Side-chain swaps in a nanobody modelled against a DUF3887 domain

The site considered here, on a DUF3887 domain-containing protein from Oleiagrimonas sp., posed a problem of mixed chemistry. Its strands, helices and loops placed nonpolar side chains close to charges of both signs, so a binder had to cover oily surface without stripping water from polar groups and leaving them unpaired. All structures and outcomes below were computed, and none was measured.

Target sequence: RSRQENPMIRTQTLVISAAILSLAVTALPSRAAESARSVATCKARSGQMFDALVKKDYGKARAHFGTKMRKQFSVDRIRSVWNTLNKQAGAYKSRGLATAHAEKDFLLVSTPLKFVKGPVHAAVACDSKGRIIGLRLIPTGSAR

Starting nanobody: EVQLVESGGGLVQAGGSLRLSCVASGILLFFFSMAWYRQPPGNERDWVATIRPEGTEYADSVKGRFTVSRDNAKNTLYLQMNSLEPEDTATYYCWDKEEKIWGQGTLVTVSS

In silico complex, binder last:
């Protein structure tokens, strides 16, 4: 817990010594730690979105959308998309293991969704703050 | 399955404008990384513009004249081409980076 403030308080005084150079290490988290946290957040929010869609809670499904995506994806619109998918692919059954990786300027989470009539590939894009900024749903027959 | 279909090409006078469309089927909403390429007669396919969730990029030869945009409600990518020059004559293609698929192309001819 490199960000934990055991050794440092802020204006809390400091008894300063040569070890104080190690106290200056209260800097920002490493890039690897930030990446791991962002990936975990995007994966979690992707799952929460699908769980909400399954429950037909379209407000909750939009909870983590970025500003542009919220404007383009009203409650009525996301309900229509989800209903269309269920009409085409049948009832939702489950989702498989989500996998994630970074693209140049967004995180991508891929999740296989299982419906009665076949699989649907879901891809969710997140920005660096874990907001959902893209969604793609591709019914069965994809080369993947 | 995913298919891309371009339209809007045609014959136009130099200095004119055209708007190309690329409609994606089999995908429900939000393009991730999409691009326009063009293939001049007898030449290789050249990159024109890219649109990503976080921004756009353009080839130097089209900056200021071409604008890429999208309408996610219609699953449509657009290329607005202004101040067209004879050198812009080409078959224009859209490209979906995630699916690695091309559209069929639409021919643009710019006459002087």
């Amino acid at each position: 817990r490199s960000r934990q403030e055991n050794p440092m308080i802020r204006t809390q005084t400091l008894v300063i010594s040569a070890a104080i150079l190690s106290l200056a290490v209260t800097a920002l988290p490493s890039r690897a730690a930030e990446s791991a946290r962002s990936v975990a957040t995007c994966k979690a929010r992707s799952g929460q979105m699908f769980d909400a869609l399954v429950k037909k809670d379209y407000g909750k499904a939009r909870a983590h959308f970025g500003t542009k995506m919220r404007k383009q994806f009203s409650v009525d619109r996301i309900r229509s998309v989800w209903n269309t998918l269920n009409k085409q692919a049948g009832a939702y059954k489950s989702r498989g293991l989500a996998t994630a990786h970074a693209e140049k300027d967004f995180l991508l989470v891929s999740t296989p969704l299982k419906f009665v009539k076949g699989p649907v590939h879901a891809a969710v894009a997140c920005d660096s703050k874990g907001r959902i900024i893209g969604l793609r749903l591709i019914p069965t027959g994809s080369a993947r | 399955e995913v298919q891309l279909v371009e339209s809007g090409g045609g014959l136009v006078q130099a200095g004119g404008s055209l708007r190309l469309s690329c409609v994606a089927s089999g995908i429900l909403l939000f393009f991730f990384s999409m691009a326009w390429y063009r293939q001049p007669p007898g030449n290789e396919r050249d990159w024109v513009a890219t649109i990503r969730p976080e921004g756009t990029e353009y080839a130097d030869s089209v900056k200021g004249r071409f604008t890429v945009s999208r309408d996610n409600a219609k699953n449509t990518l657009y290329l607005q081409m202004n101040s067209l020059e004879p050198e812009d004559t080409a078959t224009y293609y859209c490209w979906d980076k995630e699916e690695k698929i091309w559209g069929q192309g639409t021919l643009v001819t710019v006459s002087s």

Residues are numbered sequentially along each chain, not by an antibody convention. Each round applied one or more swaps to the template, the best design up to that point, and was compared with it.

In the starting model, the nanobody's first binding loop, CDR1, laid L28, L29, F30 and F32 across the target's strands and the adjoining helical region. CDR2 met the target's loop around D105 and F106. In CDR3, D96 and K97 formed salt bridges with target R136 and E103, respectively.

In round 1, the CDR1 swap L28R was predicted to be damaging. The leucine had rested against target L137 while the backbones of the two residues shared a hydrogen bond. With arginine, the nanobody could not be placed reliably, so its new contacts were unknown. A long, charged side chain was probably a poor match for this nonpolar spot.

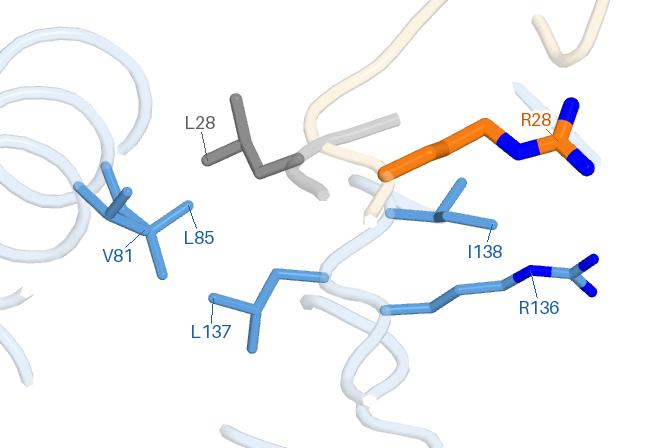
Binder swap L28R near target V81, L85 and L137, with the old side chain in gray, the new one in orange and target residues in blue. The close-ups each come from a single predicted structure, whose polar contacts are dashed; only those that persist from model to model count as bonds in the text.

Round 2 combined L29S+F30V+F32W in CDR1, and the prediction was that the set was damaging. Binder L29 had touched target F73 and V81, F30 had lain against target F73, G134 and L135, and F32 had covered a strand surface made of target L108, A123 to A125 and G134 to R136. No dependable arrangement emerged for the variant. The smaller residues may have given up nonpolar contact, or tryptophan may have been too bulky, but these effects could not be separated.

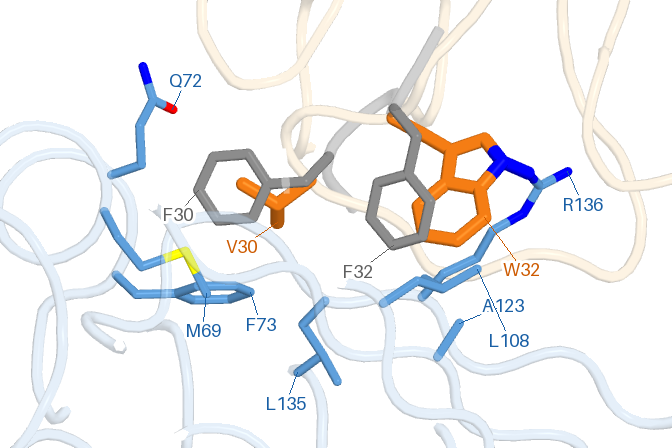
Binder swaps F32W and F30V, with target residues including F73, L108, A123 and L135.

The CDR3 swap E99L, in round 3, was predicted to be tolerated, with no clear gain or loss. Leucine leaned on target I138 as glutamate had, while binder I27 lost its contact with target R136. In this setting the acidic group seemed dispensable, perhaps because the carbon portion of either side chain could meet the isoleucine. The template kept E99.

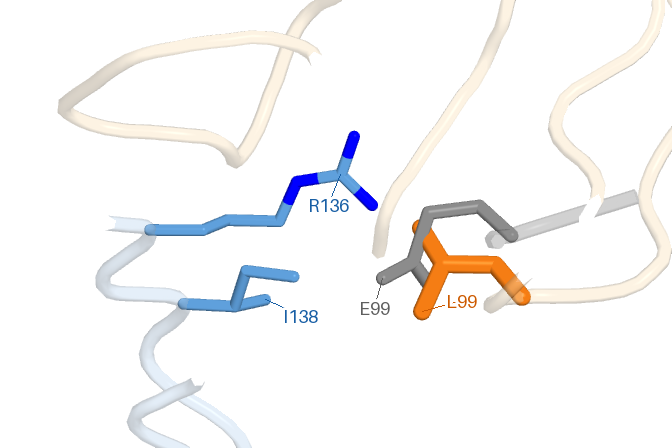
Binder swap E99L beside target R136 and I138.

Round 4 introduced L28Y+F30G+F32D into CDR1 and was predicted to be damaging. The original residues had made nonpolar contacts with target L137, F73 and the surface around A123, respectively, and the variant's position on the target was uncertain. Glycine removed one aromatic ring and aspartate replaced another with a charge that is costly to bury. Either was a plausible cause, as was the larger residue at position 28.

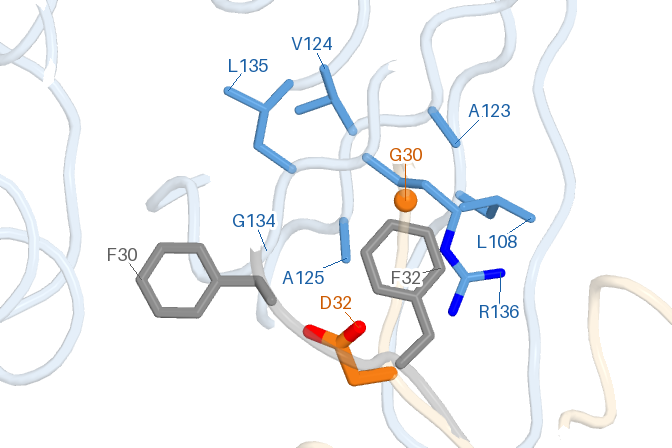
Binder swaps F32D and F30G, overlaid on the template's pose, with target L108, A123 to A125 and G134 to R136.

For F32S alone, in round 5, the predicted effect was severely damaging. The phenylalanine had spread over the target's strands, where small residues such as A123, A125 and G134 presumably left room for a ring between L108 and R136. The serine variant yielded no trustworthy complex, suggesting that this CDR1 ring served as an anchor that a small hydroxyl group could not replace. The contacts did not explain why this swap fared worse than the combinations that had also replaced F32.

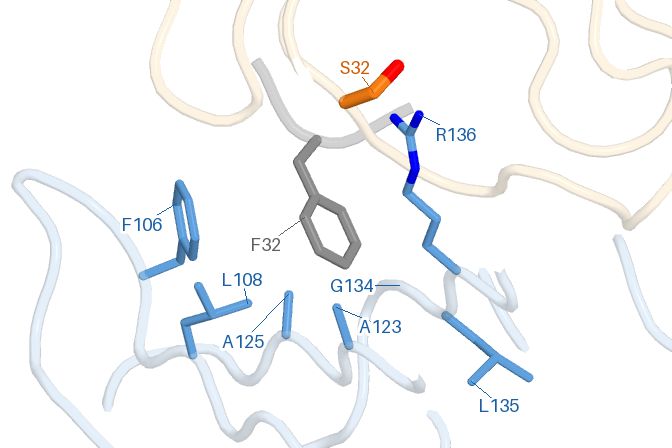
Binder swap F32S among target L108, A123, A125, G134 and R136.

In round 6, R52Y in CDR2 was predicted to be tolerated, leaving the design about level with the template. Arginine had touched target D105 but had also sat near the like charge of target K104. Tyrosine made no persistent contact, and binder L29 picked up one with target L137. Relief of repulsion may have offset the lost contact. The swap was not carried forward.

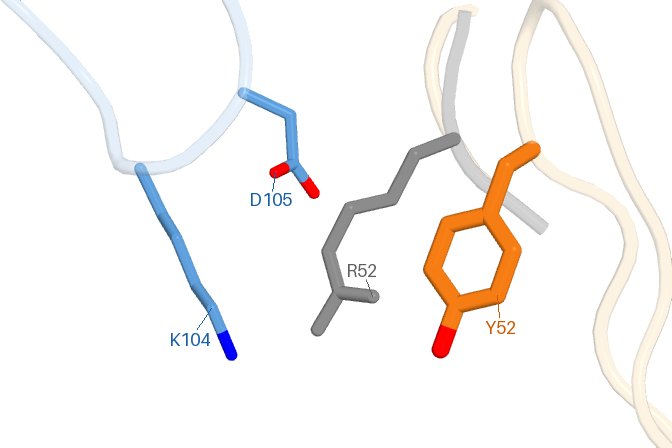
Binder swap R52Y near target K104 and D105.

Round 7 tested F30Y in CDR1, which was also predicted to be tolerated and essentially neutral. Phenylalanine had contacted target F73, G134 and L135, whereas tyrosine retained only F73. The strand contacts of this ring therefore appeared to matter little, and the added hydroxyl found no steady partner. F30 stayed in the template.

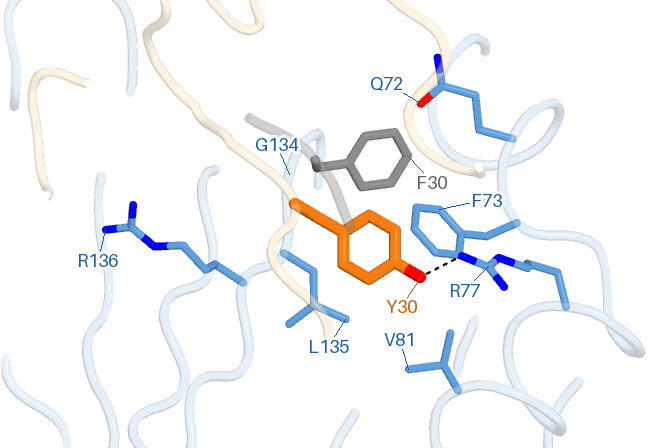
Binder swap F30Y with target F73, G134, L135 and their neighbours.

Shortening the CDR3 acid by E99D, in round 8, was predicted to be damaging. Glutamate had lain against target I138, and the aspartate variant could not be positioned with confidence. Because aspartate preserved the charge while the tolerated leucine had removed it, the amount of hydrocarbon offered to target I138 may have mattered more than charge in this template.

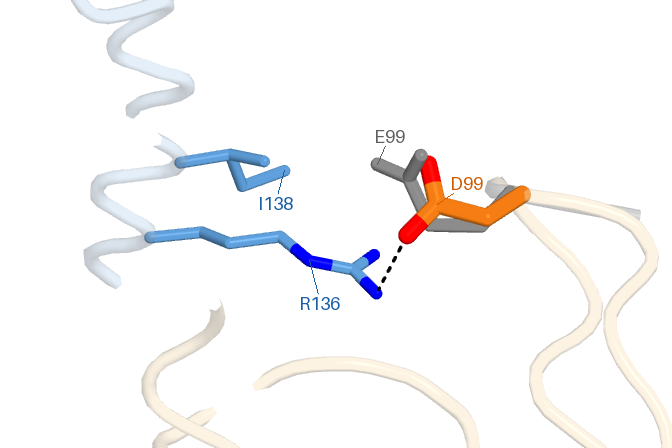
Binder swap E99D beside target R136 and I138.

Round 9 changed all three loops with L29D+E57D+E98Y, a combination predicted to be advantageous. In CDR1, position 29 exchanged nonpolar contacts with target F73 and V81 for a salt bridge to target R136. In CDR2, neither acid at position 57 held a steady contact at this stage. In CDR3, E98 had only grazed target L108 and R136, whereas tyrosine settled against target E103 and L108. Both the new charge pair and the ring's broader surface could have helped, although no swap was tested alone. All three entered the template.

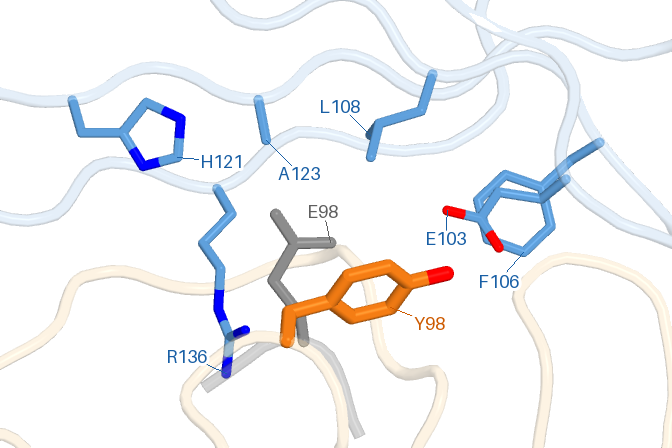
Binder swap E98Y with target E103, F106, L108 and R136.

In round 10, I27S+L28Y+P53K was predicted to be strongly damaging. In CDR1, I27 had contacted target I138, and L28 had touched target V81 and L137 while keeping its backbone hydrogen bond. In CDR2, P53 had rested on target I133. The variant had no well-defined placement. Each swap put a more polar group at a nonpolar contact, and losing proline may also have loosened CDR2, so the cause could not be assigned to one position.

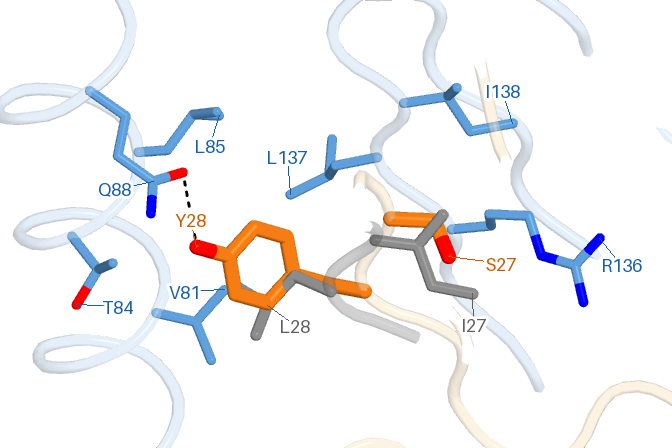
Binder swaps L28Y and I27S near target V81, L85, L137 and I138.

The CDR1 swap F31N, in round 11, was predicted to be advantageous. Phenylalanine had lain against target G134, while asparagine formed a hydrogen bond to the backbone of target I133. An exposed stretch of strand backbone offers polar groups, and a small amide probably suited them better than a ring unable to make a conventional hydrogen bond. The adjacent phenylalanines 31 and 32 thus appeared to have had quite different roles. N31 was carried forward.

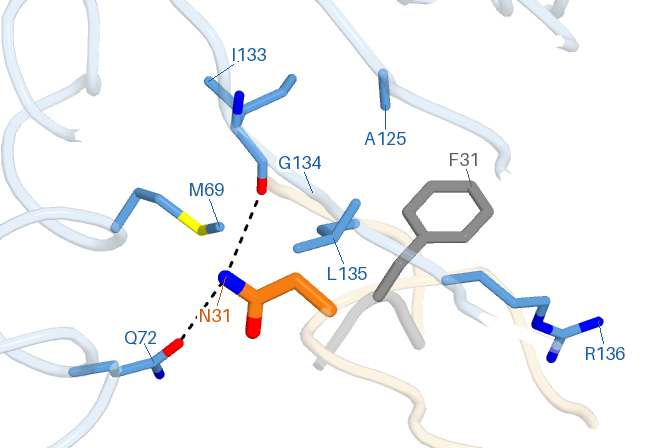
Binder swap F31N alongside target I133, G134 and L135.

Round 12 applied L28R to the updated template, where it was again predicted to be damaging. This time the complex could be inspected. The backbone hydrogen bond to target L137 survived, but the leucine's nonpolar contacts with target L85 and L137 disappeared, and a new contact between binder R52 and target D105 did not compensate. This pointed to a contribution from the leucine side chain beyond the backbone pairing.

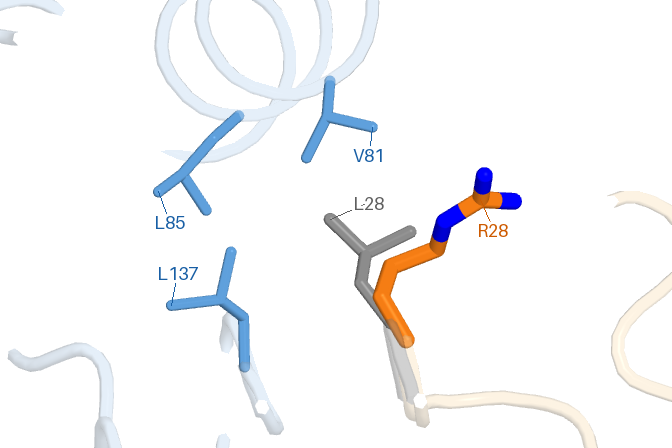
Binder swap L28R with target V81, L85 and L137.

For G55S in CDR2, tested in round 13, the predicted effect was advantageous. Glycine had made no lasting contact, whereas serine hydrogen-bonded to target D105. Binder R52 gave up a salt bridge to that aspartate and came to lie against target F106. Farther away, framework residue V2 gained contact with target I138, and binder L28 with target T84. A hydroxyl is a good partner for a carboxylate, though the wider adjustments may have shared in the benefit. S55 joined the template.

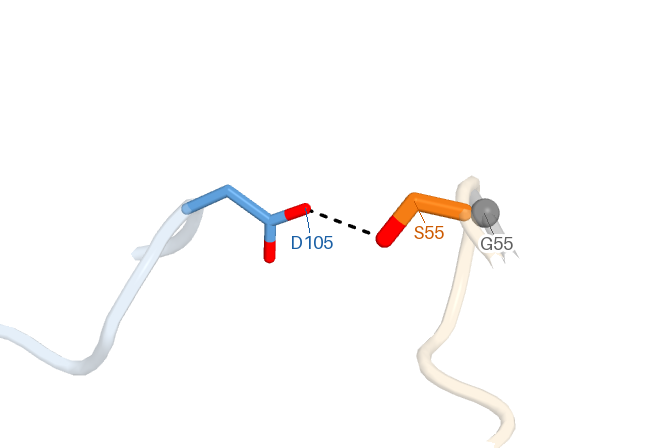
Binder swap G55S next to target D105.

Round 14 enlarged a CDR3 ring with Y98W and was predicted to be damaging. Tryptophan kept the tyrosine's contacts with target E103 and L108 and added target R136. Meanwhile, binder D29 left target F73 and its salt bridge with R77, which it had by then acquired, and paired with target R136. Binder L28 lost target T84, and F30 gained target F73 and V81. The larger ring may have disturbed the seating of CDR1, so that extra local contact brought no overall benefit.

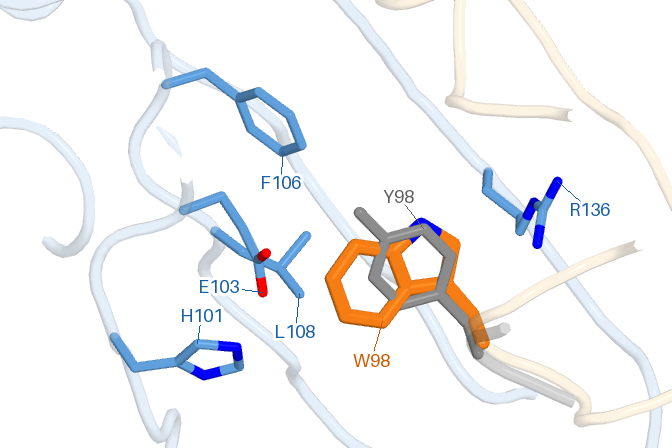
Binder swap Y98W among target E103, F106, L108 and R136.

In round 15, E99L was predicted to be damaging, although it had been tolerated in the starting design. Glutamate had rested on target I138, but leucine now only brushed target I138 and R136. Binder V2 lost target I138, and L28 lost target T84 and L85. New interactions of binder D29 with target R136, F30 with target F73 and Y98 with target E103 did not make up the difference. The effect of this swap evidently depended on the surrounding design, possibly through the fit of L28 against the helix.

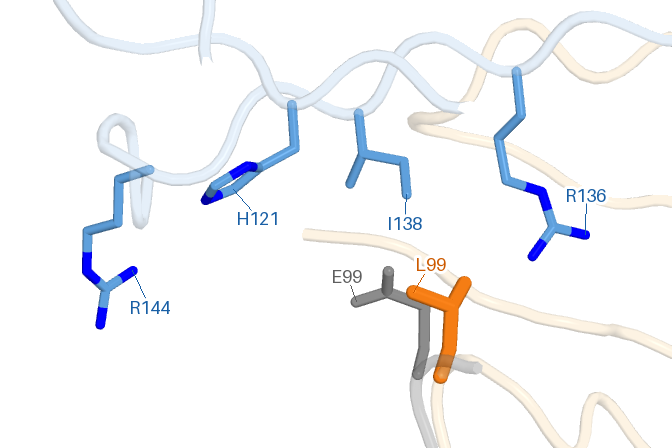
Binder swap E99L with target H121, R136, I138 and R144.

Round 16 combined F30Y+S55G+D96N, one swap in each loop, and was predicted to be severely damaging. F30 had been in marginal contact with target L135 and R136. Tyrosine reached target M69, Q72, F73 and I133, with a hydrogen bond to Q72 and backbone pairing to L135. Position 55 bonded to target D105 only through backbone, and N96 still touched target R136 but could not form the salt bridge. Binder L28 also shifted from target T84 and L85 toward F73 and L135. Loss of the charge pair and of the serine hydroxyl were plausible causes, but the rearranged CDR1 could also have contributed.

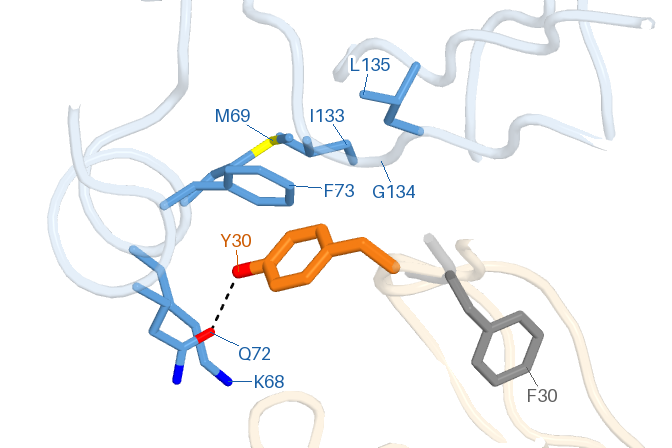
Binder swap F30Y near target M69, Q72, F73, I133 and L135.

G26L, at the start of CDR1, was predicted in round 17 to be strongly damaging. Glycine had skimmed target L137, I138 and P139, whereas leucine pressed against target R136 and I138. Binder I27 moved from target R136 to L137 and P139, forming a backbone hydrogen bond with L137, and binder L28 lost target T84 and L85. Glycine's small size or backbone freedom probably allowed the loop to sit in a way that leucine did not. The template kept G26.

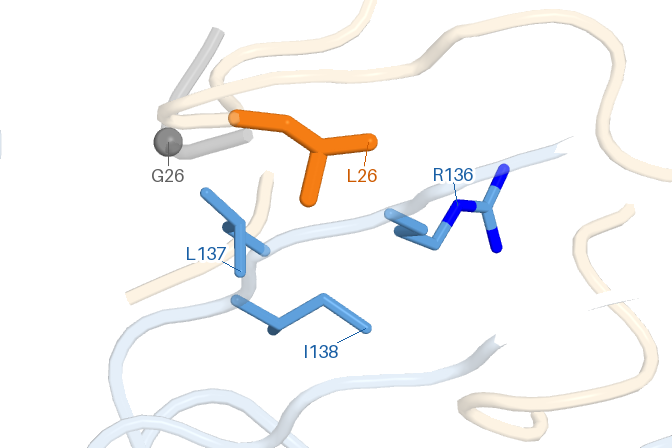
Binder swap G26L beside target R136, L137 and I138.

The best design overall was the one from round 13, carrying L29D+F31N+G55S+E57D+E98Y. It was predicted to be far better than the starting nanobody, and its interface was modelled with confidence.

Final nanobody: EVQLVESGGGLVQAGGSLRLSCVASGILDFNFSMAWYRQPPGNERDWVATIRPESTDYADSVKGRFTVSRDNAKNTLYLQMNSLEPEDTATYYCWDKYEKIWGQGTLVTVSS

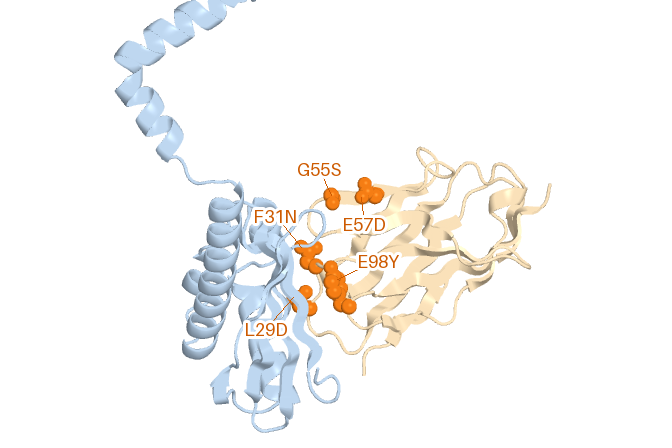
The whole final complex, with the target in pale blue, the binder in pale orange and the side chains that differ from the start as orange spheres.

Taken together, the predictions favored a binder anchored through CDR1, with phenylalanine at 32 on the target's strand surface around A123 and G134, and leucine at 28 against target T84, L85, L137 and P139. Backbone hydrogen bonds joined binder L28 to target L137 and binder N31 to target L135. Position 31 did better with a small amide able to bond to the backbone of target I133, and position 26 with glycine.

Around this core, the predictions favored serine at binder position 55 for target D105, tyrosine over tryptophan at 98 for target E103 and L108, and glutamate at 99 beside target I138. The final model also paired binder D29, D57, D96 and K97 with target R77, K104, R136 and E103, respectively, although no salt bridge among these was tested in isolation. The changes to avoid, on these predictions, were arginine at 28, a small polar residue at 32, added bulk at 26, and aspartate or leucine at 99. Swaps that gained contacts elsewhere while drawing L28 away from the target's helix were consistently predicted to be damaging.